Substitutions in a minibinder against the endoribonuclease YbeY

The target was YbeY from Rhizobiales bacterium UBA3134: MKPRPRRRPAGLQVEIMIDASGWGGLDDIEGLVEGAARAALHACGRPDTGEISVLLTDDQRLRALNLRYRNKDASTNVLSFAAATLPAAQTASQGVCGDIALAFGTIASEAAGEDKAIADHLRHLVIHGTLHLAGYDHENAADADAMEAIEITALASLGIANPYLVSHSESEA

The starting design was a 79-residue minibinder: MARRPLDLDELAAESREAYREVGESEEFLRRFAEEVEEVREYLRRIPSEEERQEIIAEFFFGQGMRLLRLQQERARRAR

The site on the target took in a strand surface (Glu15, Met17, Ser53 to Leu55, Phe81, Asp99), a helical stretch from Arg61 to Arg70, and nearby loops. The starting binder met it mainly through its third helix, with Phe61 against the target's Leu65, Tyr69, Phe81 and Asp99, and Met65 and Leu68 against the target's Met17 and Leu55. All structures and binding outcomes here were computed, and none was measured.

Following A57K, the binder was predicted to bind much more weakly than the starting design. Ala57, in the third helix, had rested against the target's Tyr69. With lysine there, no reliable bound arrangement emerged, so there were no new contacts to compare. A long, charged side chain may have been hard to accommodate where a methyl group had met an aromatic ring.

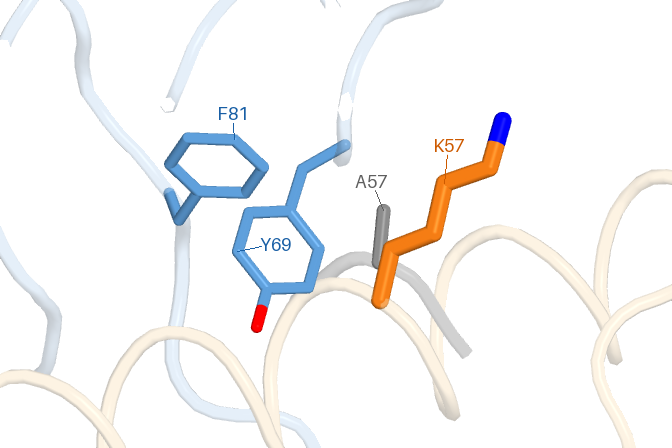
A57K beside the target's Tyr69 and Phe81, with the old side chain gray, the new one orange and target residues blue. The close-ups each come from a single predicted structure, whose polar contacts are dashed; the description keeps to bonds found in a majority of the models.

Introduced into the binder, R77A left the predicted affinity about the same. Position 77, near the end of the third helix, had no consistent contact with the target as either arginine or alanine. The binder's Arg3 lost its contact with the target's Leu67, at no evident cost. The starting design remained the running best.

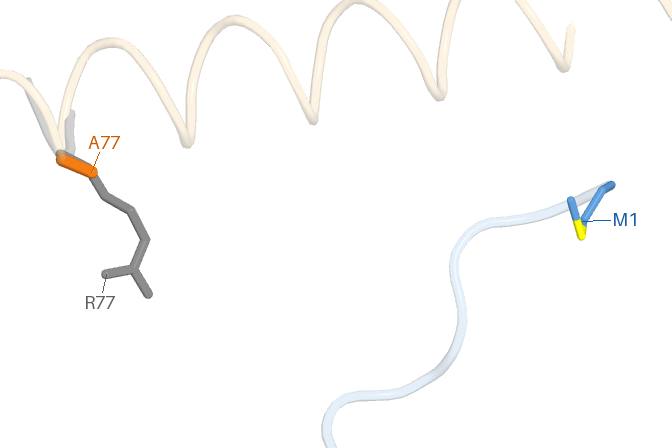
R77A, with the target's Met1.

Carrying A57M, the binder was probably far weaker than the running best. Methionine kept alanine's contact with the target's Tyr69 and also reached Arg70 and Phe81, while the binder's Arg3 came off Leu67. Since an uncharged replacement fared badly too, bulk seemed a likelier problem than charge. Touching more of the target need not mean fitting it better.

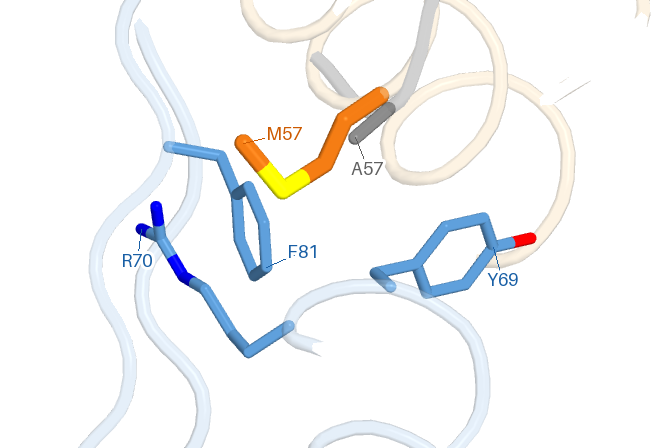
A57M, with the target's Tyr69, Arg70 and Phe81.

The I55F variant showed improved binding in the prediction and became the running best. Ile55, in the third helix, had made no lasting contact, whereas phenylalanine lay against the target's loop at Ala84, Thr85 and Leu86. Its broad ring plausibly covered nonpolar surface that isoleucine could not reach. The surroundings shifted too: the binder's Glu54 gained a salt bridge to Arg70, Glu58 reached Ala84, and Ala57 traded Tyr69 for Phe81, while the binder's Arg3 and Gln72 left Leu67 and Met17, respectively. Some of the gain may have come from this reseating.

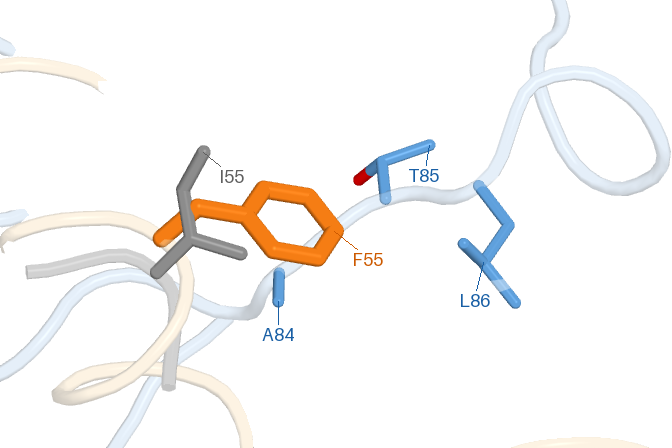
I55F, with the target's Ala84, Thr85 and Leu86.

Against the target, the F61M variant was predicted to perform worse than the running best. Methionine retained Phe61's contacts with the target's Leu65, Tyr69 and Phe81 but no longer reached Asp99. The binder also lost Ala57's contact with Phe81 and a hydrogen bond from the Phe60 backbone to Tyr69. A slim, flexible chain probably filled this partly aromatic pocket less well than a flat ring.

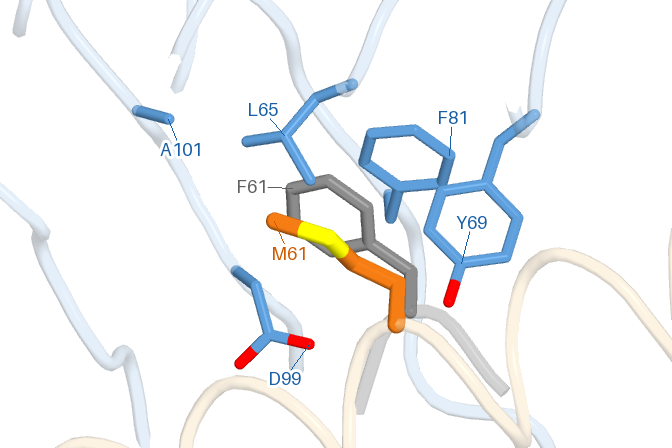
F61M, with the target's Leu65, Tyr69, Phe81, Asp99 and Ala101.

Carrying A57W, the binder was expected to attach much less firmly. Ala57 sat against the target's Phe81 in the running best, and tryptophan in its place gave no dependable model of the complex. That fitted the idea of a tight spot where the helix needed to approach the target closely.

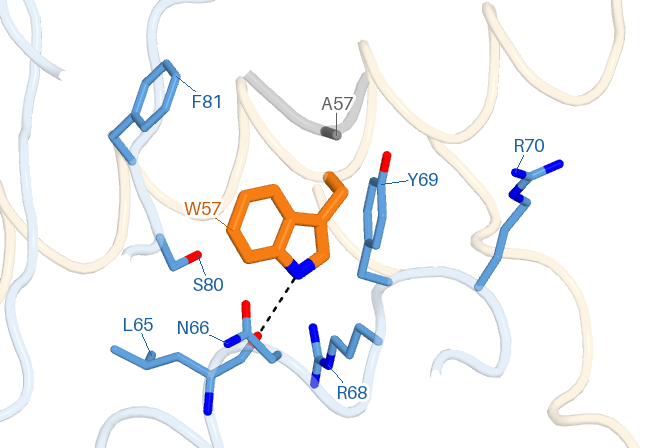
A57W, with nearby target residues including Leu65, Tyr69, Arg70 and Phe81.

Following F61W, the modelled binding was much weaker. Tryptophan kept all of phenylalanine's partners, added the target's Ala101 and formed a hydrogen bond to Asp99, and the binder's Gln72 returned to Met17. However, the binder's Glu54 lost its salt bridge to Arg70, Ala57 left Phe81, and Glu58 left Ala82. The larger ring may have levered that part of the helix out of position, costing more than a hydrogen bond could repay.

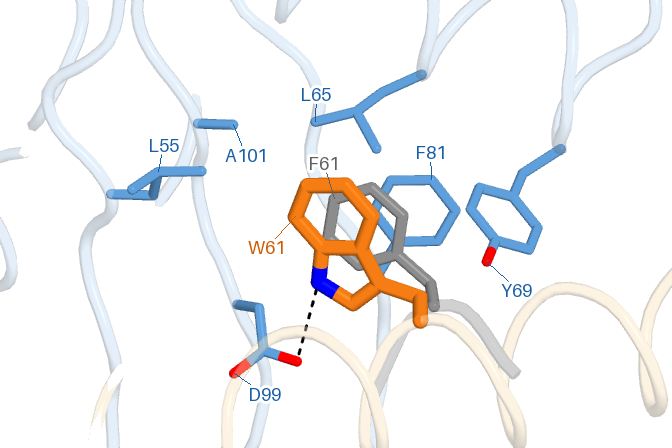
F61W, with target residues including Leu65, Tyr69, Phe81, Asp99 and Ala101.

Introduced into the binder, E58Q improved the computed affinity, and I55F+E58Q became the running best. Glutamine lay against the target's Phe81, Ala82 and Ala84 just as glutamate had, so the contacts alone did not explain the gain. One reasonable inference was that a neutral amide cost less to bury against these nonpolar residues than a carboxylate of nearly the same shape.

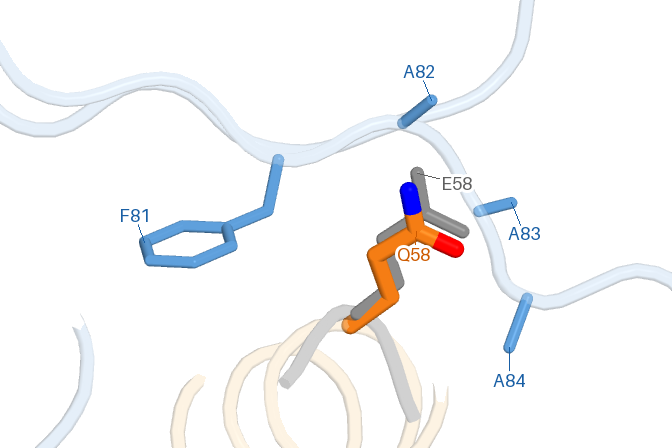
E58Q, with the target's Phe81, Ala82, Ala83 and Ala84.

Carrying F61Y, the binder was probably much weaker than the running best. Tyrosine touched the same target residues as phenylalanine (Leu65, Tyr69, Phe81 and Asp99), and the only contact lost was between the binder's Met65 and Val54. That hardly accounted for so large a drop. The added hydroxyl may have been crowded, or buried without a good partner, in a pocket that seemed closely matched to phenylalanine.

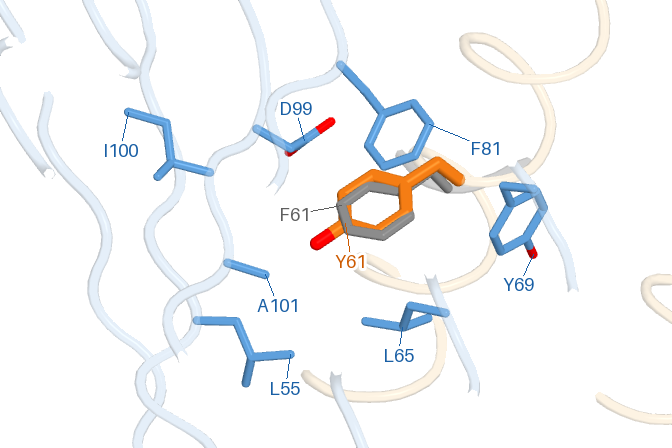
F61Y, with target residues including Leu65, Tyr69, Phe81 and Asp99.

The R69N variant showed essentially unchanged predicted binding and was not carried forward. The binder's Arg69, in the third helix, had formed a salt bridge with the target's Glu15 and leaned on Met17. Asparagine made a hydrogen bond to Glu15 and still touched Met17, suggesting that a neutral polar partner could stand in for the charge.

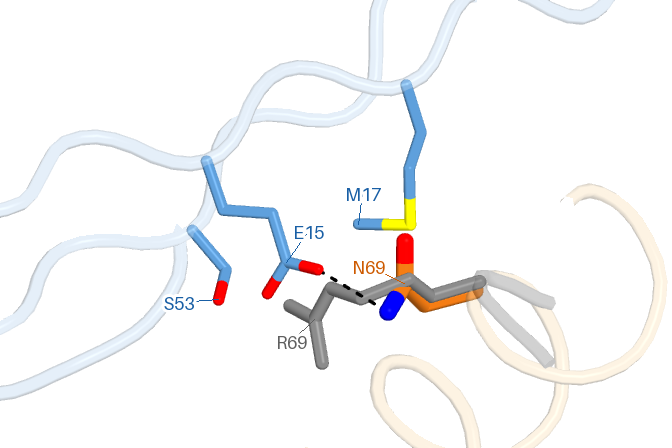
R69N, with the target's Glu15, Met17 and Ser53.

Against the target, the Y42L variant did worse than the running best in the prediction. Tyr42, in the second helix, had covered the target's Leu86 and Pro87. Leucine reached only Leu86, and the binder's Phe55 lost its own contact with that residue. Aromatic rings often stack well on proline, and this one may also have helped hold the loop against Phe55.

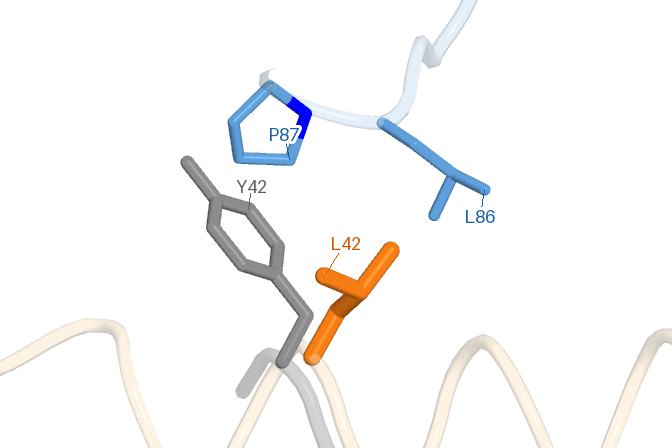
Y42L, with the target's Leu86 and Pro87.

Carrying F55M, the binder was expected to attach less firmly. Where phenylalanine had spanned the target's Ala84, Thr85 and Leu86, methionine touched Ala84 alone. Taken with the original isoleucine, this suggested that being hydrophobic was not enough here, and that the loop favored the breadth of a ring.

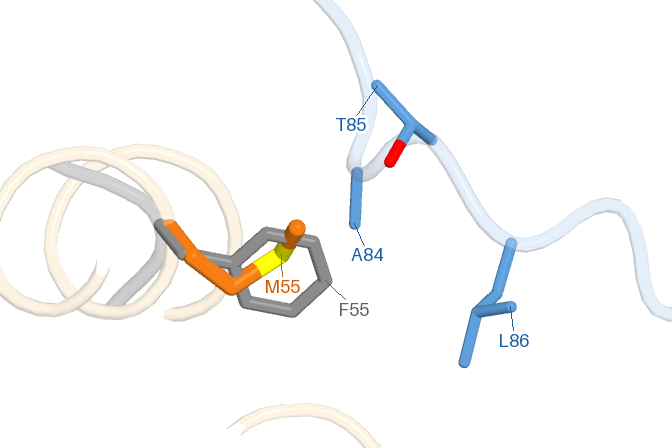
F55M, with the target's Ala84, Thr85 and Leu86.

Following M65G, the binder was predicted to bind far more weakly. Met65, in the third helix, had stretched across the target's Met17, Ser53, Val54, Leu55 and Asp99, whereas glycine only grazed Met17. The binder's Arg69 also lost Met17, although Val39 picked up Leu86. Removing the side chain presumably left a hollow over the strands, and glycine may have loosened the helix as well.

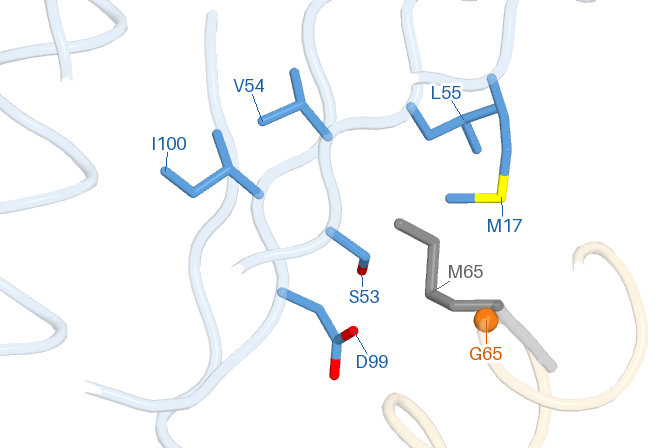
M65G, with target residues including Met17, Ser53, Val54, Leu55 and Asp99.

Introduced into the binder, G64F raised the predicted affinity, making I55F+E58Q+G64F the running best. Gly64, in the third helix, had no stable contact with the target. Phenylalanine settled against the target's Leu55, Arg61 and Leu65 without displacing other contacts. It probably filled vacant space lined by the leucines and the nonpolar stem of the arginine, and replacing glycine may also have steadied the helix.

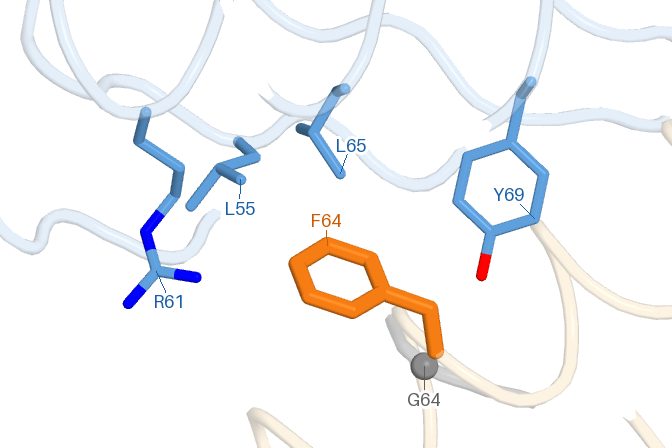
G64F, with the target's Leu55, Arg61, Leu65 and Tyr69.

Carrying S15N, the binder was probably no stronger or weaker than the running best, which stayed as it was. Position 15, in the binder's first helix, made no sustained contact with the target before or after. Exchanging small polar residues away from the interface had little to act on.

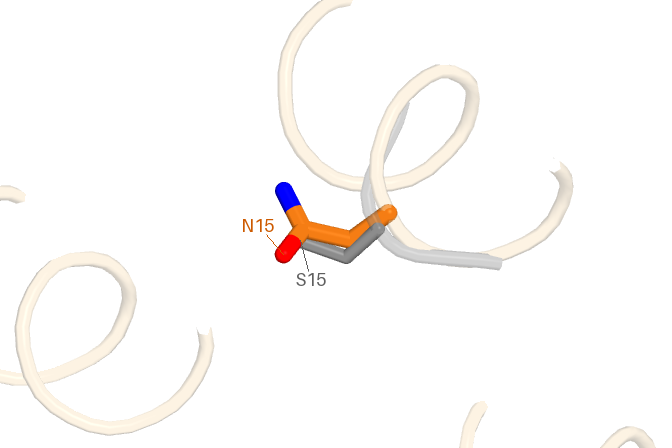
S15N, with no target residue close enough to be drawn.

The A57F variant showed greatly reduced binding in the model. Phenylalanine kept alanine's contact with the target's Phe81 and added Tyr69, but the binder lost the Glu54 salt bridge to Arg70, along with the contacts of Arg3 with Asn71 and Met65 with Val54. Even between aromatic neighbors, a ring here apparently acted as a wedge, consistent with the other large replacements for Ala57.

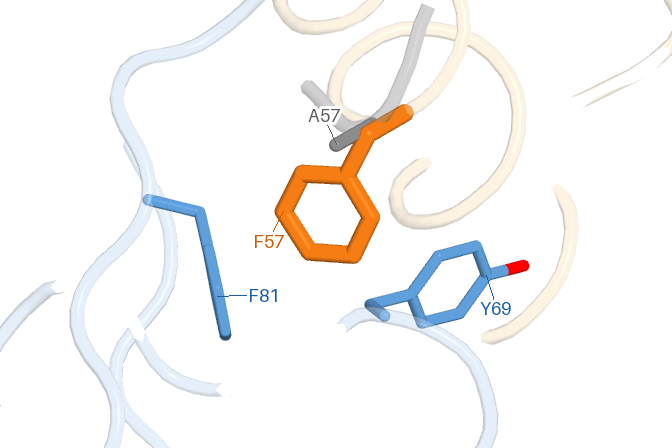
A57F, with the target's Tyr69 and Phe81.

Against the target, the E38L variant was computed to perform on par with the running best. Glu38, in the second helix, had only brushed the target's Leu86. Leucine made fuller contact, and the binder's Gln72 gained a hydrogen bond to the backbone of Ile18. With Tyr42 and Phe55 already on Leu86, further cover may have added little, and the substitution was not kept.

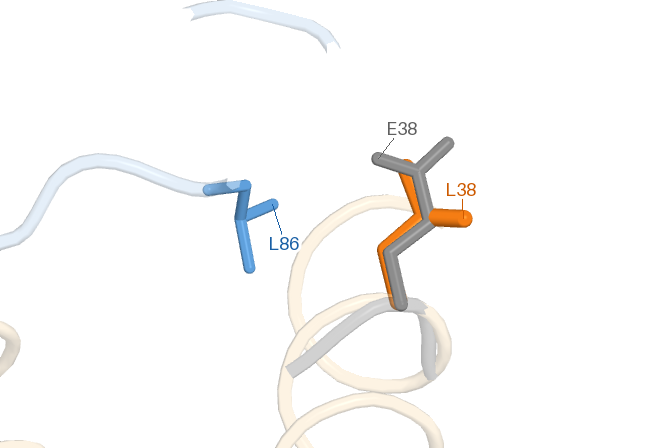
E38L, with the target's Leu86.

Carrying F60G, the binder was expected to attach about as firmly as before. Phe60, in the third helix, had made only glancing contact with the target's Tyr69, and glycine hydrogen-bonded to that residue through its backbone. The binder's Gln72 gained a hydrogen bond to the Ile18 backbone, while Phe59 left Ala84. The ring at position 60 seemed to contribute little to the interface, but removing it brought no advantage, so it stayed.

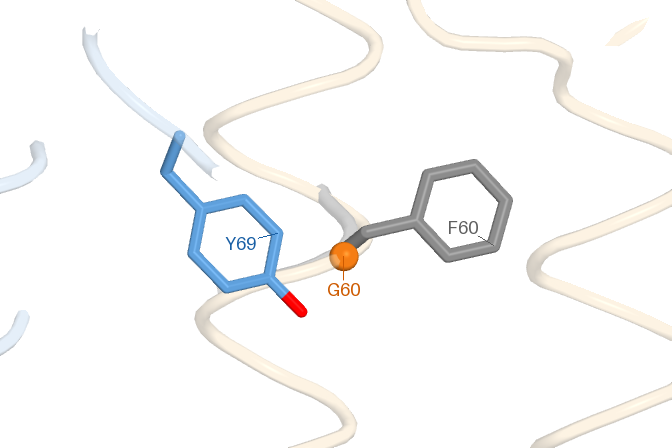
F60G, with the target's Tyr69.

The best design overall was I55F+E58Q+G64F, predicted to bind far better than the starting design, with a confidently modelled interface: MARRPLDLDELAAESREAYREVGESEEFLRRFAEEVEEVREYLRRIPSEEERQEFIAQFFFGQFMRLLRLQQERARRAR

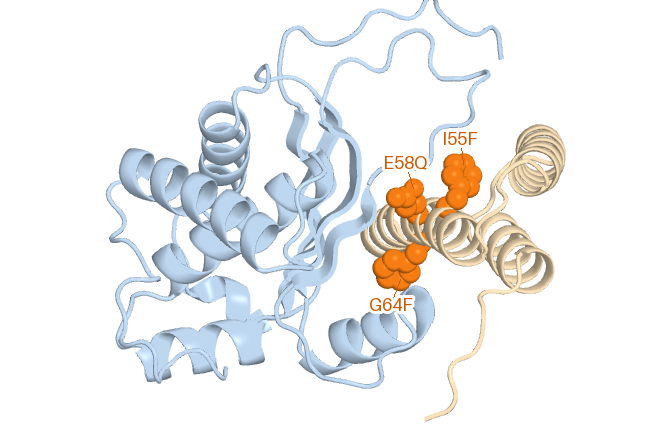
The whole final complex, with the target pale blue, the binder pale orange and the side chains that differ from the start as orange spheres.

For this target, the predictions favored a closely fitted, largely nonpolar face on the binder's third helix. At its center they favored Phe61, in the pocket formed by the target's Leu65, Tyr69, Phe81 and Asp99, and the long side chain of Met65 across the strands. Beside these, Phe64 suited the target's Leu55, Arg61 and Leu65. The target's loop from Ala84 to Pro87 was best served by aromatic rings at binder positions 55 and 42, and neutral glutamine beat glutamate at 58. Binder position 69 accepted either arginine or asparagine opposite Glu15, and the substitutions tried at 15, 38, 60 and 77 made little difference. The binder's Leu68 contact and its Glu14 and Glu54 salt bridges were present in the final model, but were never tested directly.

The predictions argued against bulky side chains in place of the binder's Ala57, against methionine, tyrosine or tryptophan at 61, against stripping the side chain from 65, and against trading the rings at 42 and 55 for aliphatic chains. Added bulk helped where there seemed to be unused room, and hurt where the fit already appeared snug, even when the new side chain touched more of the target.